# Reading a Nanobody Interface, One Mutation at a Time

The target is a YhcH/YjgK/YiaL family protein.

Target sequence: MIIGNLNALPQAGLPLALRQILSRPECSLAALTAREDGRFQPADSDWYCTIGTAQTQAAEQRHTEYHHQWADIQVILSGKETIHAGTLYSGQPDDEQRKPDLFISQQTPQSVTLHLHAGDFAVFLPGEPHQALCAFATPAPVRKAVFKVPRSMLEAP

Starting nanobody, the binder and first baseline, numbered sequentially along the chain: QVQLQESGGGLVQAGGSLRLSCTASGRTDSIYRMGWFRQAPGKDREFVAAIFIVGDVPDNAGSVKGRFTISRDNAKNTVYLQMNSLKPEDTAVYYCAATTEGFGRDPEDYDYWGQGTQVTVSS

Here is the predicted structure of the unmutated complex.
Amino acid sequence: MIIGNLNALPQAGLPLALRQILSRPECSLAALTAREDGRFQPADSDWYCTIGTAQTQAAEQRHTEYHHQWADIQVILSGKETIHAGTLYSGQPDDEQRKPDLFISQQTPQSVTLHLHAGDFAVFLPGEPHQALCAFATPAPVRKAVFKVPRSMLEAP
Amino acid sequence: QVQLQESGGGLVQAGGSLRLSCTASGRTDSIYRMGWFRQAPGKDREFVAAIFIVGDVPDNAGSVKGRFTISRDNAKNTVYLQMNSLKPEDTAVYYCAATTEGFGRDPEDYDYWGQGTQVTVSS
């Protein structure tokens, strides 16, 4: 799990592959904020980004998820989000796979709580459980950019 | 499981209006977002509009912004697509879709689908 702000990328200590993605001109906070909602993927890239507005909920209404093949870079463009996360892999062999590479953890992670604002990001590596879209104080809209980065980009020699 | 039933499709002249309805049944408490896709002949399914069930945030595709309005009636587990100023290029099968999580606009982001309703806009 890596936490930072798009206006302070060198301070986040990102792996080179992730820093190269977020350093692109089209991935600045201003560029992401101005971009139309939807998915985009640069030509010849293996990663993609989805931009849109989601609705936060009370934490007891949110699931905890993890991935095996993808890392998440979750960027707040406007609004606020609480994410509860674990530092340890907590998945079980019989956990529900709700979608391709979207697994639902039976446990709520309690070791880390993030309160994210515009420009803040969190990186969840493959296997790291996270309970996203939790309300900061009360349920509200939050506009996000979510990058999906394949595991192979992080494990390249 | 969730079942989705569309209604309100038909034939209309250009410049006219239609209102599509989609009623959800089954485990409707698991639905996070509902919306509409459309598929013209020979094309992929295209996002039209969606709305969060737990909030009041509509999401409209740029191609229909200002002409189509999505709304909901939670008491009836129903979403509506009001389509105004219809054009021949709006001719498609319109599919209701629902998801239990996320905010993506791709068909793969949606878990449940209706059978579709035909909308035909004559020139």

The structures and the binding effects described here are all computed estimates, and only experiments could confirm them.

## 1. F103P with D106E

Both mutations fell in the binder's CDR3. F103 lay against target residues T50, I51, G52, A54, K144 and V146, while D106 formed a salt bridge with the target's R39. The double mutant scored far below the baseline, which stayed unchanged. Neither new residue was placed with confidence, so the model showed no replacement contacts. Proline is smaller than phenylalanine and not aromatic, which may have cost contact with the patch, but the two mutations could not be separated here.

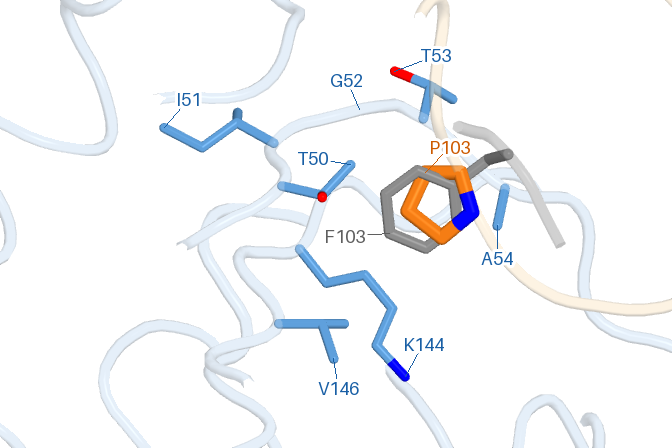
F103P in close-up, with the old side chain in gray, the new one in orange and target residues T50, I51, G52, T53, A54, K144 and V146 in blue. The close-ups each come from a single predicted structure, whose polar contacts are dashed; the text follows the consensus of the predictions, so the two can differ.

## 2. F103H

This mutation changed F103 alone, on the same baseline and against the same target patch. Histidine keeps an aromatic ring but is smaller and more polar. It was predicted to destabilize the complex severely, and the baseline kept F103. The model gave no trustworthy position for H103. A likely reason is polarity: the patch includes the greasy side chains of I51 and V146, which suit phenylalanine better.

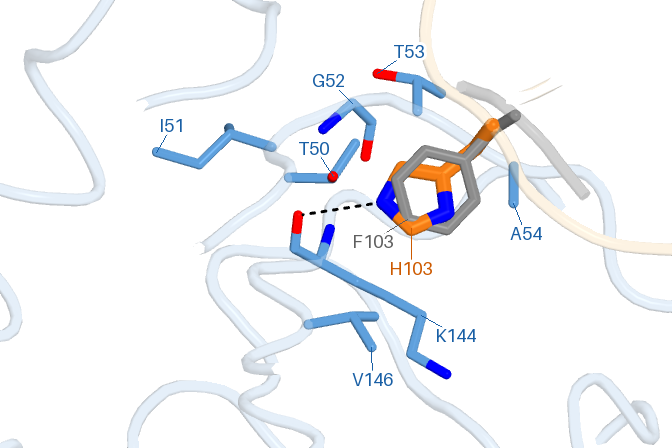
F103H in close-up, with target residues T50, I51, G52, T53, A54, K144 and V146.

## 3. Y32G with E108K

In CDR1, the side chain of Y32 hydrogen-bonded to the backbone of the target's Q55 and rested against Q57. In CDR3, E108 made a salt bridge with R39. Together, the mutations were predicted to be very harmful, so neither was carried forward. G32 held no lasting contact with the target, and K108 placed a positive charge near the positive R39. Lost tyrosine contacts and charge repulsion are both plausible causes, but the pair does not show how much each contributed.

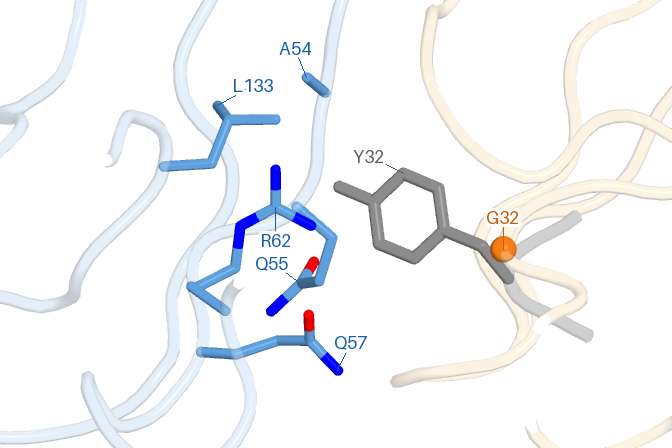
Y32G in close-up, with target residues A54, Q55, Q57, R62 and L133.

## 4. D111E

D111, late in CDR3, formed a salt bridge with the target's K99. The mutation kept the negative charge and lengthened the side chain. It outperformed the baseline in silico, and E111 was carried forward. The salt bridge remained, and E111 now also lay against K99. The extra length probably allowed this fuller contact without giving up the favorable charge pairing. Elsewhere, the backbone of E101 gained a hydrogen bond to K99.

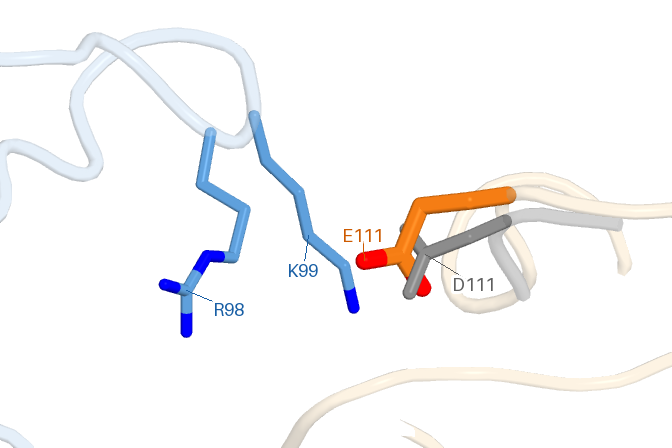
D111E in close-up, with target residues R98 and K99.

## 5. R33Y with E111Y

R33, in CDR1, made only light contact with the target's T53. E111 paired with K99 by charge and also rested against it. With both replaced by tyrosine, the design underperformed the baseline by a wide margin in silico, and E111 and R33 stayed. Y33 grazed T53, A54 and Q55, while Y111 still touched K99 but had no salt bridge. Losing that charge pairing may have hurt, though the R33 mutation could also account for the drop.

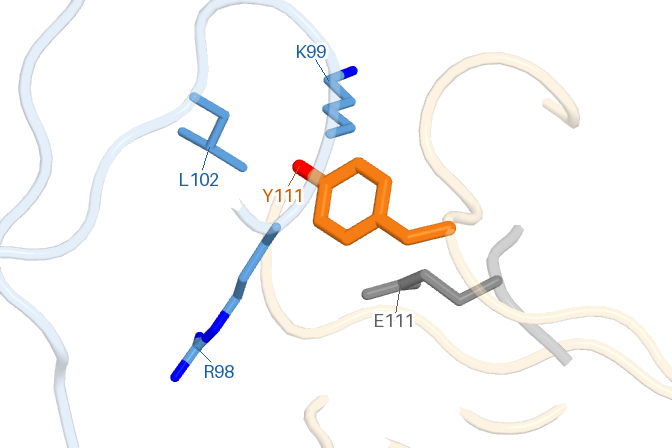
E111Y in close-up, with target residues R98, K99 and L102.

## 6. R33M

Here R33 was changed alone, again starting from its slight contact with T53. The mutation removed a positive charge and left a greasy side chain. The complex was predicted to be strongly destabilized, and the baseline did not move. M33 had no stable target contact, and nearby F52 no longer rested against T53. R33 touched so little of the target that its direct contacts do not explain such a large loss.

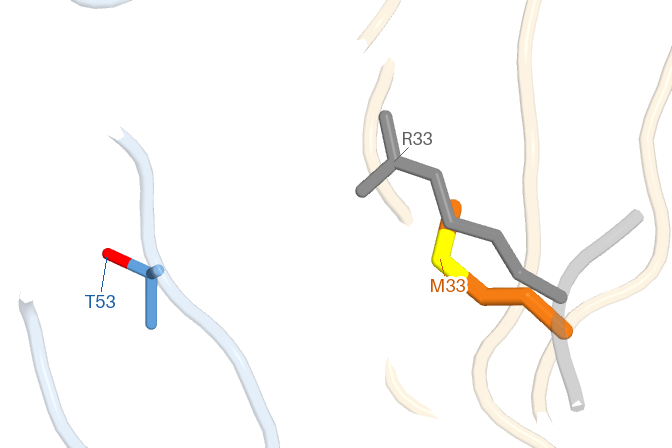
R33M in close-up, with target residue T53.

## 7. F103P with E111D

F103 covered T50, I51, G52, A54 and V146 in this baseline model, and E111 held K99 through a salt bridge and side-chain contact. The pair of mutations scored far below the baseline and was dropped. P103 reached only G52 and K144. D111 kept the salt bridge but not the broader contact with K99. The smaller proline probably left much of the patch uncovered, though the shorter acid may have added to the loss.

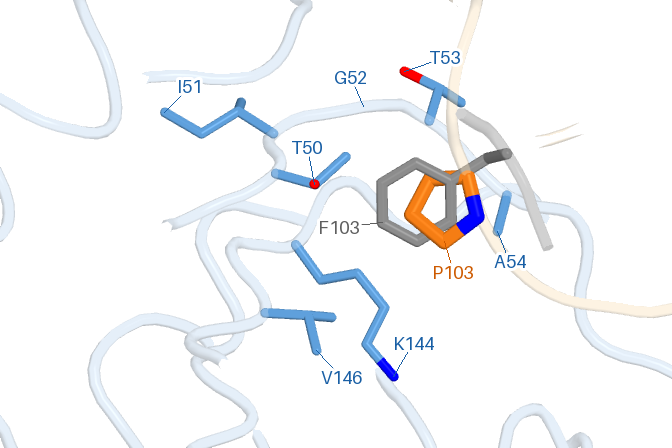
F103P in close-up, with target residues T50, I51, G52, T53, A54, K144 and V146.

## 8. E101D with D106E

These CDR3 mutations exchanged one acid for another. E101 touched H63, K99 and L102, with a salt bridge to K99 and the like-charged E65 nearby. D106 made only slight contact with R39 in this model. The result was roughly level with the baseline: the pair was predicted to be harmless, but was not adopted. D101 formed a salt bridge with R62 instead of K99 and a hydrogen bond with H63, while E106 rested against R39. Keeping a negative charge at both positions may explain the even result.

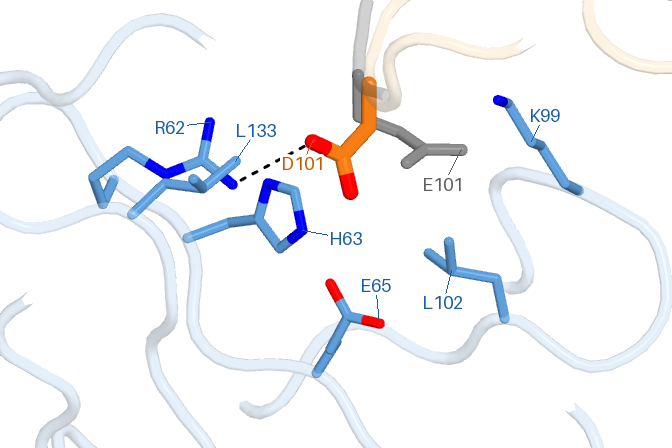
E101D in close-up, with target residues R62, H63, E65, K99, L102 and L133.

## 9. F52H with V54T

Both mutations made CDR2 more polar. F52 rested against T53, A54 and Q55, and V54 against Q55 and Q57. The pair was predicted to stabilize the complex, and both mutations joined the baseline. The side chain of H52 hydrogen-bonded to the backbone of T53 while still touching A54 and Q55. T54 made lighter contact than valine had. The new hydrogen bond is a reasonable explanation, but the separate effect of V54T remains unknown.

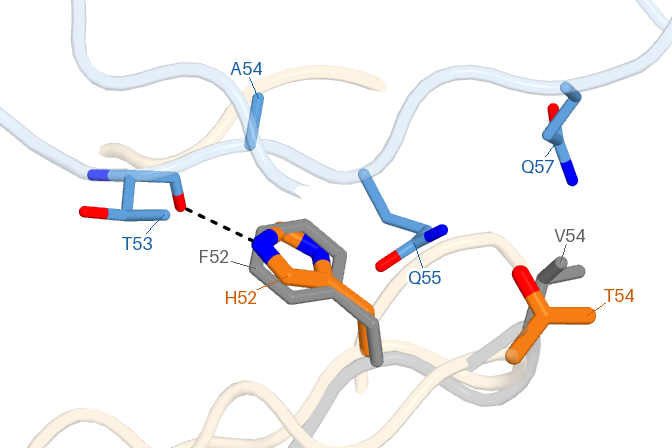
F52H and V54T in close-up, with target residues T53, A54, Q55 and Q57.

## 10. F103L with E111W

F103 again covered T50, I51, G52, A54, K144 and V146, and E111 paired with K99. Leucine is greasy but not aromatic; tryptophan is large and uncharged. In silico, the double mutant fell far short of the baseline, which was retained. L103 touched only G52 and A54. W111 lay against K99 and P100 but could not form the salt bridge. Reduced patch coverage and lost charge pairing could each have contributed.

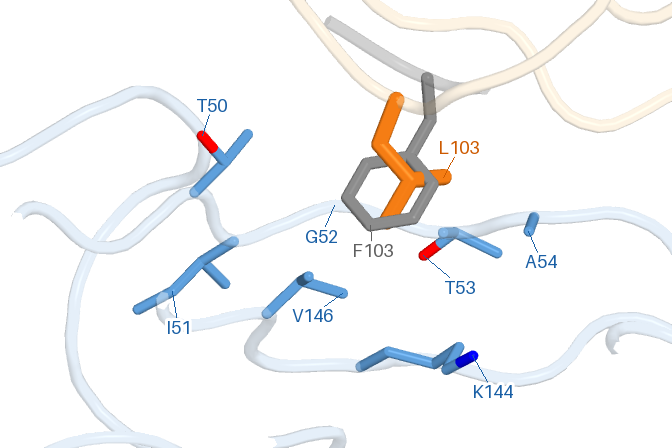
F103L in close-up, with target residues T50, I51, G52, T53, A54, K144 and V146.

## 11. E101S with F103I and D106E

Three CDR3 residues changed together. E101 touched H63, K99 and L102 and paired with K99, F103 covered its usual patch, and D106 formed a salt bridge with R39. The combination was predicted to be neutral, and the baseline stayed in place. S101 made only faint contacts, I103 reached G52 and A54, and E106 lay against R39. Isoleucine's greasy character may have preserved part of what this patch favors, although the three effects cannot be untangled.

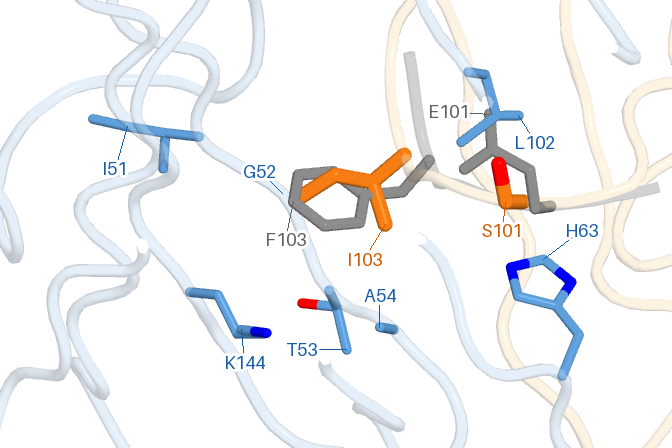
F103I and E101S in close-up, with target residues I51, G52, T53, A54, H63, L102 and K144.

## 12. F103P

This trial made the proline mutation alone, on a baseline that now contained H52, T54 and E111. F103 still spanned the patch from T50 to A54, together with K144 and V146. The mutation was predicted to be very harmful and was not kept. P103 touched G52, T53 and A54 but missed I51 and V146. Its small size is the likely problem. R27 gained a salt bridge with the target's E96, yet the design still scored far lower.

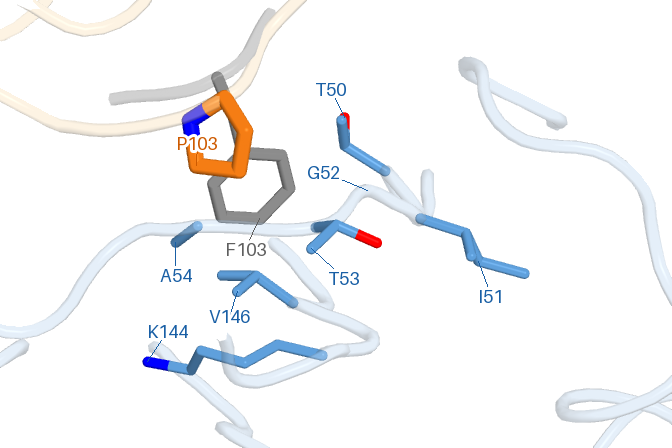
F103P in close-up, with target residues T50, I51, G52, T53, A54, K144 and V146.

## 13. G55P

G55, in CDR2, only brushed the target's Q55. Proline added a bulkier side chain at this position. The mutant scored far below the baseline, so G55 remained. P55 actually made firmer contact with Q55, while V57 lost P141 and T99 lost its hydrogen bond to K99. The contacts do not settle why the loss was so large; they do show that added contact need not mean better predicted binding.

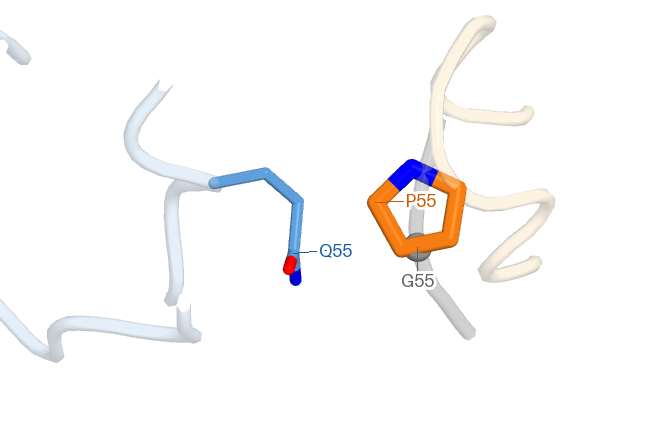
G55P in close-up, with target residue Q55.

## 14. Y32T with T54H and D106W

Y32 hydrogen-bonded to the backbone of Q55 and rested against Q57, T54 lightly touched Q55 and Q57, and D106 formed a salt bridge with R39. The triple mutant was predicted to destabilize the complex greatly, and none of its mutations was retained. T32 made only weak contacts. H54 gained a hydrogen bond with Q57, and W106 lay against R39 without a salt bridge. Losing the tyrosine contacts and the acid's charge may have outweighed H54's gain.

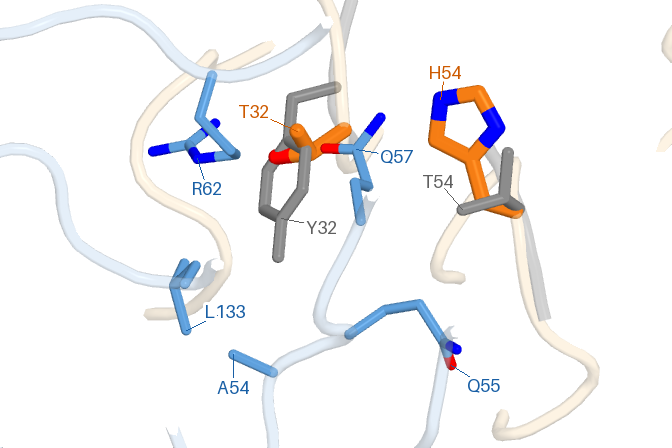
Y32T and T54H in close-up, with target residues A54, Q55, Q57, R62 and L133.

## 15. S30I with I53T and E101D

S30 in CDR1 and I53 in CDR2 had no stable target contacts. E101 touched H63, K99 and L102 and formed a salt bridge with K99. Together, the mutations outperformed the baseline in silico and were carried forward. I30 rested against R98, T53 still made no stable contact, and D101 paired with R62 while its backbone hydrogen-bonded to K99. The new contacts of I30 and D101 may have helped, but the trial does not divide the credit.

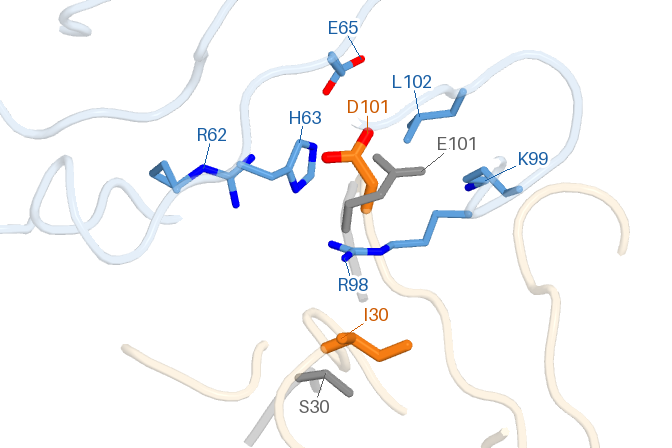
E101D and S30I in close-up, with target residues R62, H63, E65, R98, K99 and L102.

## The final design

The design from trial 15 was the overall best and scored far above the starting nanobody. It combined S30I, F52H, I53T, V54T, E101D and D111E.

Final nanobody: QVQLQESGGGLVQAGGSLRLSCTASGRTDIIYRMGWFRQAPGKDREFVAAIHTTGDVPDNAGSVKGRFTISRDNAKNTVYLQMNSLKPEDTAVYYCAATTDGFGRDPEDYEYWGQGTQVTVSS

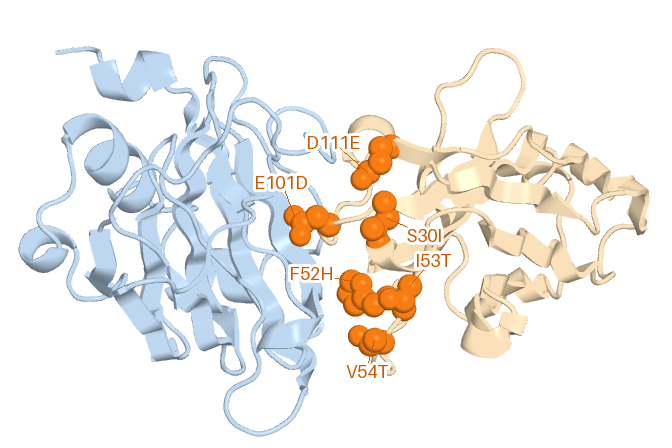
The whole final complex, with the target in pale blue, the binder in pale orange and the side chains that differ from the start as orange spheres.

## What this target favors in a binder

The predictions favor a large, greasy side chain at binder position 103, where F103 covers the patch around I51, A54 and V146. Proline and histidine each failed badly when tested alone. Isoleucine appeared only in a neutral combination, so it may be tolerated.

Around that anchor, the target's positive residues favor acids. Glutamate at 111 has the clearest support, since D111E improved the prediction by itself. Aspartate or glutamate at 106 and glutamate at 108 can pair with R39, and an acid at 101 can pair with K99 or R62. The neutral combination containing E101S leaves the need for charge at 101 uncertain. A positive charge at 108 looks risky, but was tested only alongside Y32G.

In the CDR1 and CDR2 loops, the predictions favor keeping Y32 for its contact with Q55, though its replacements were never tested alone. Histidine at 52 and threonine at 54 did well as a pair. R33 and G55 are best left alone: single mutations there were costly despite their slight target contacts. Isoleucine at 30 is promising near R98, but its own effect is untested.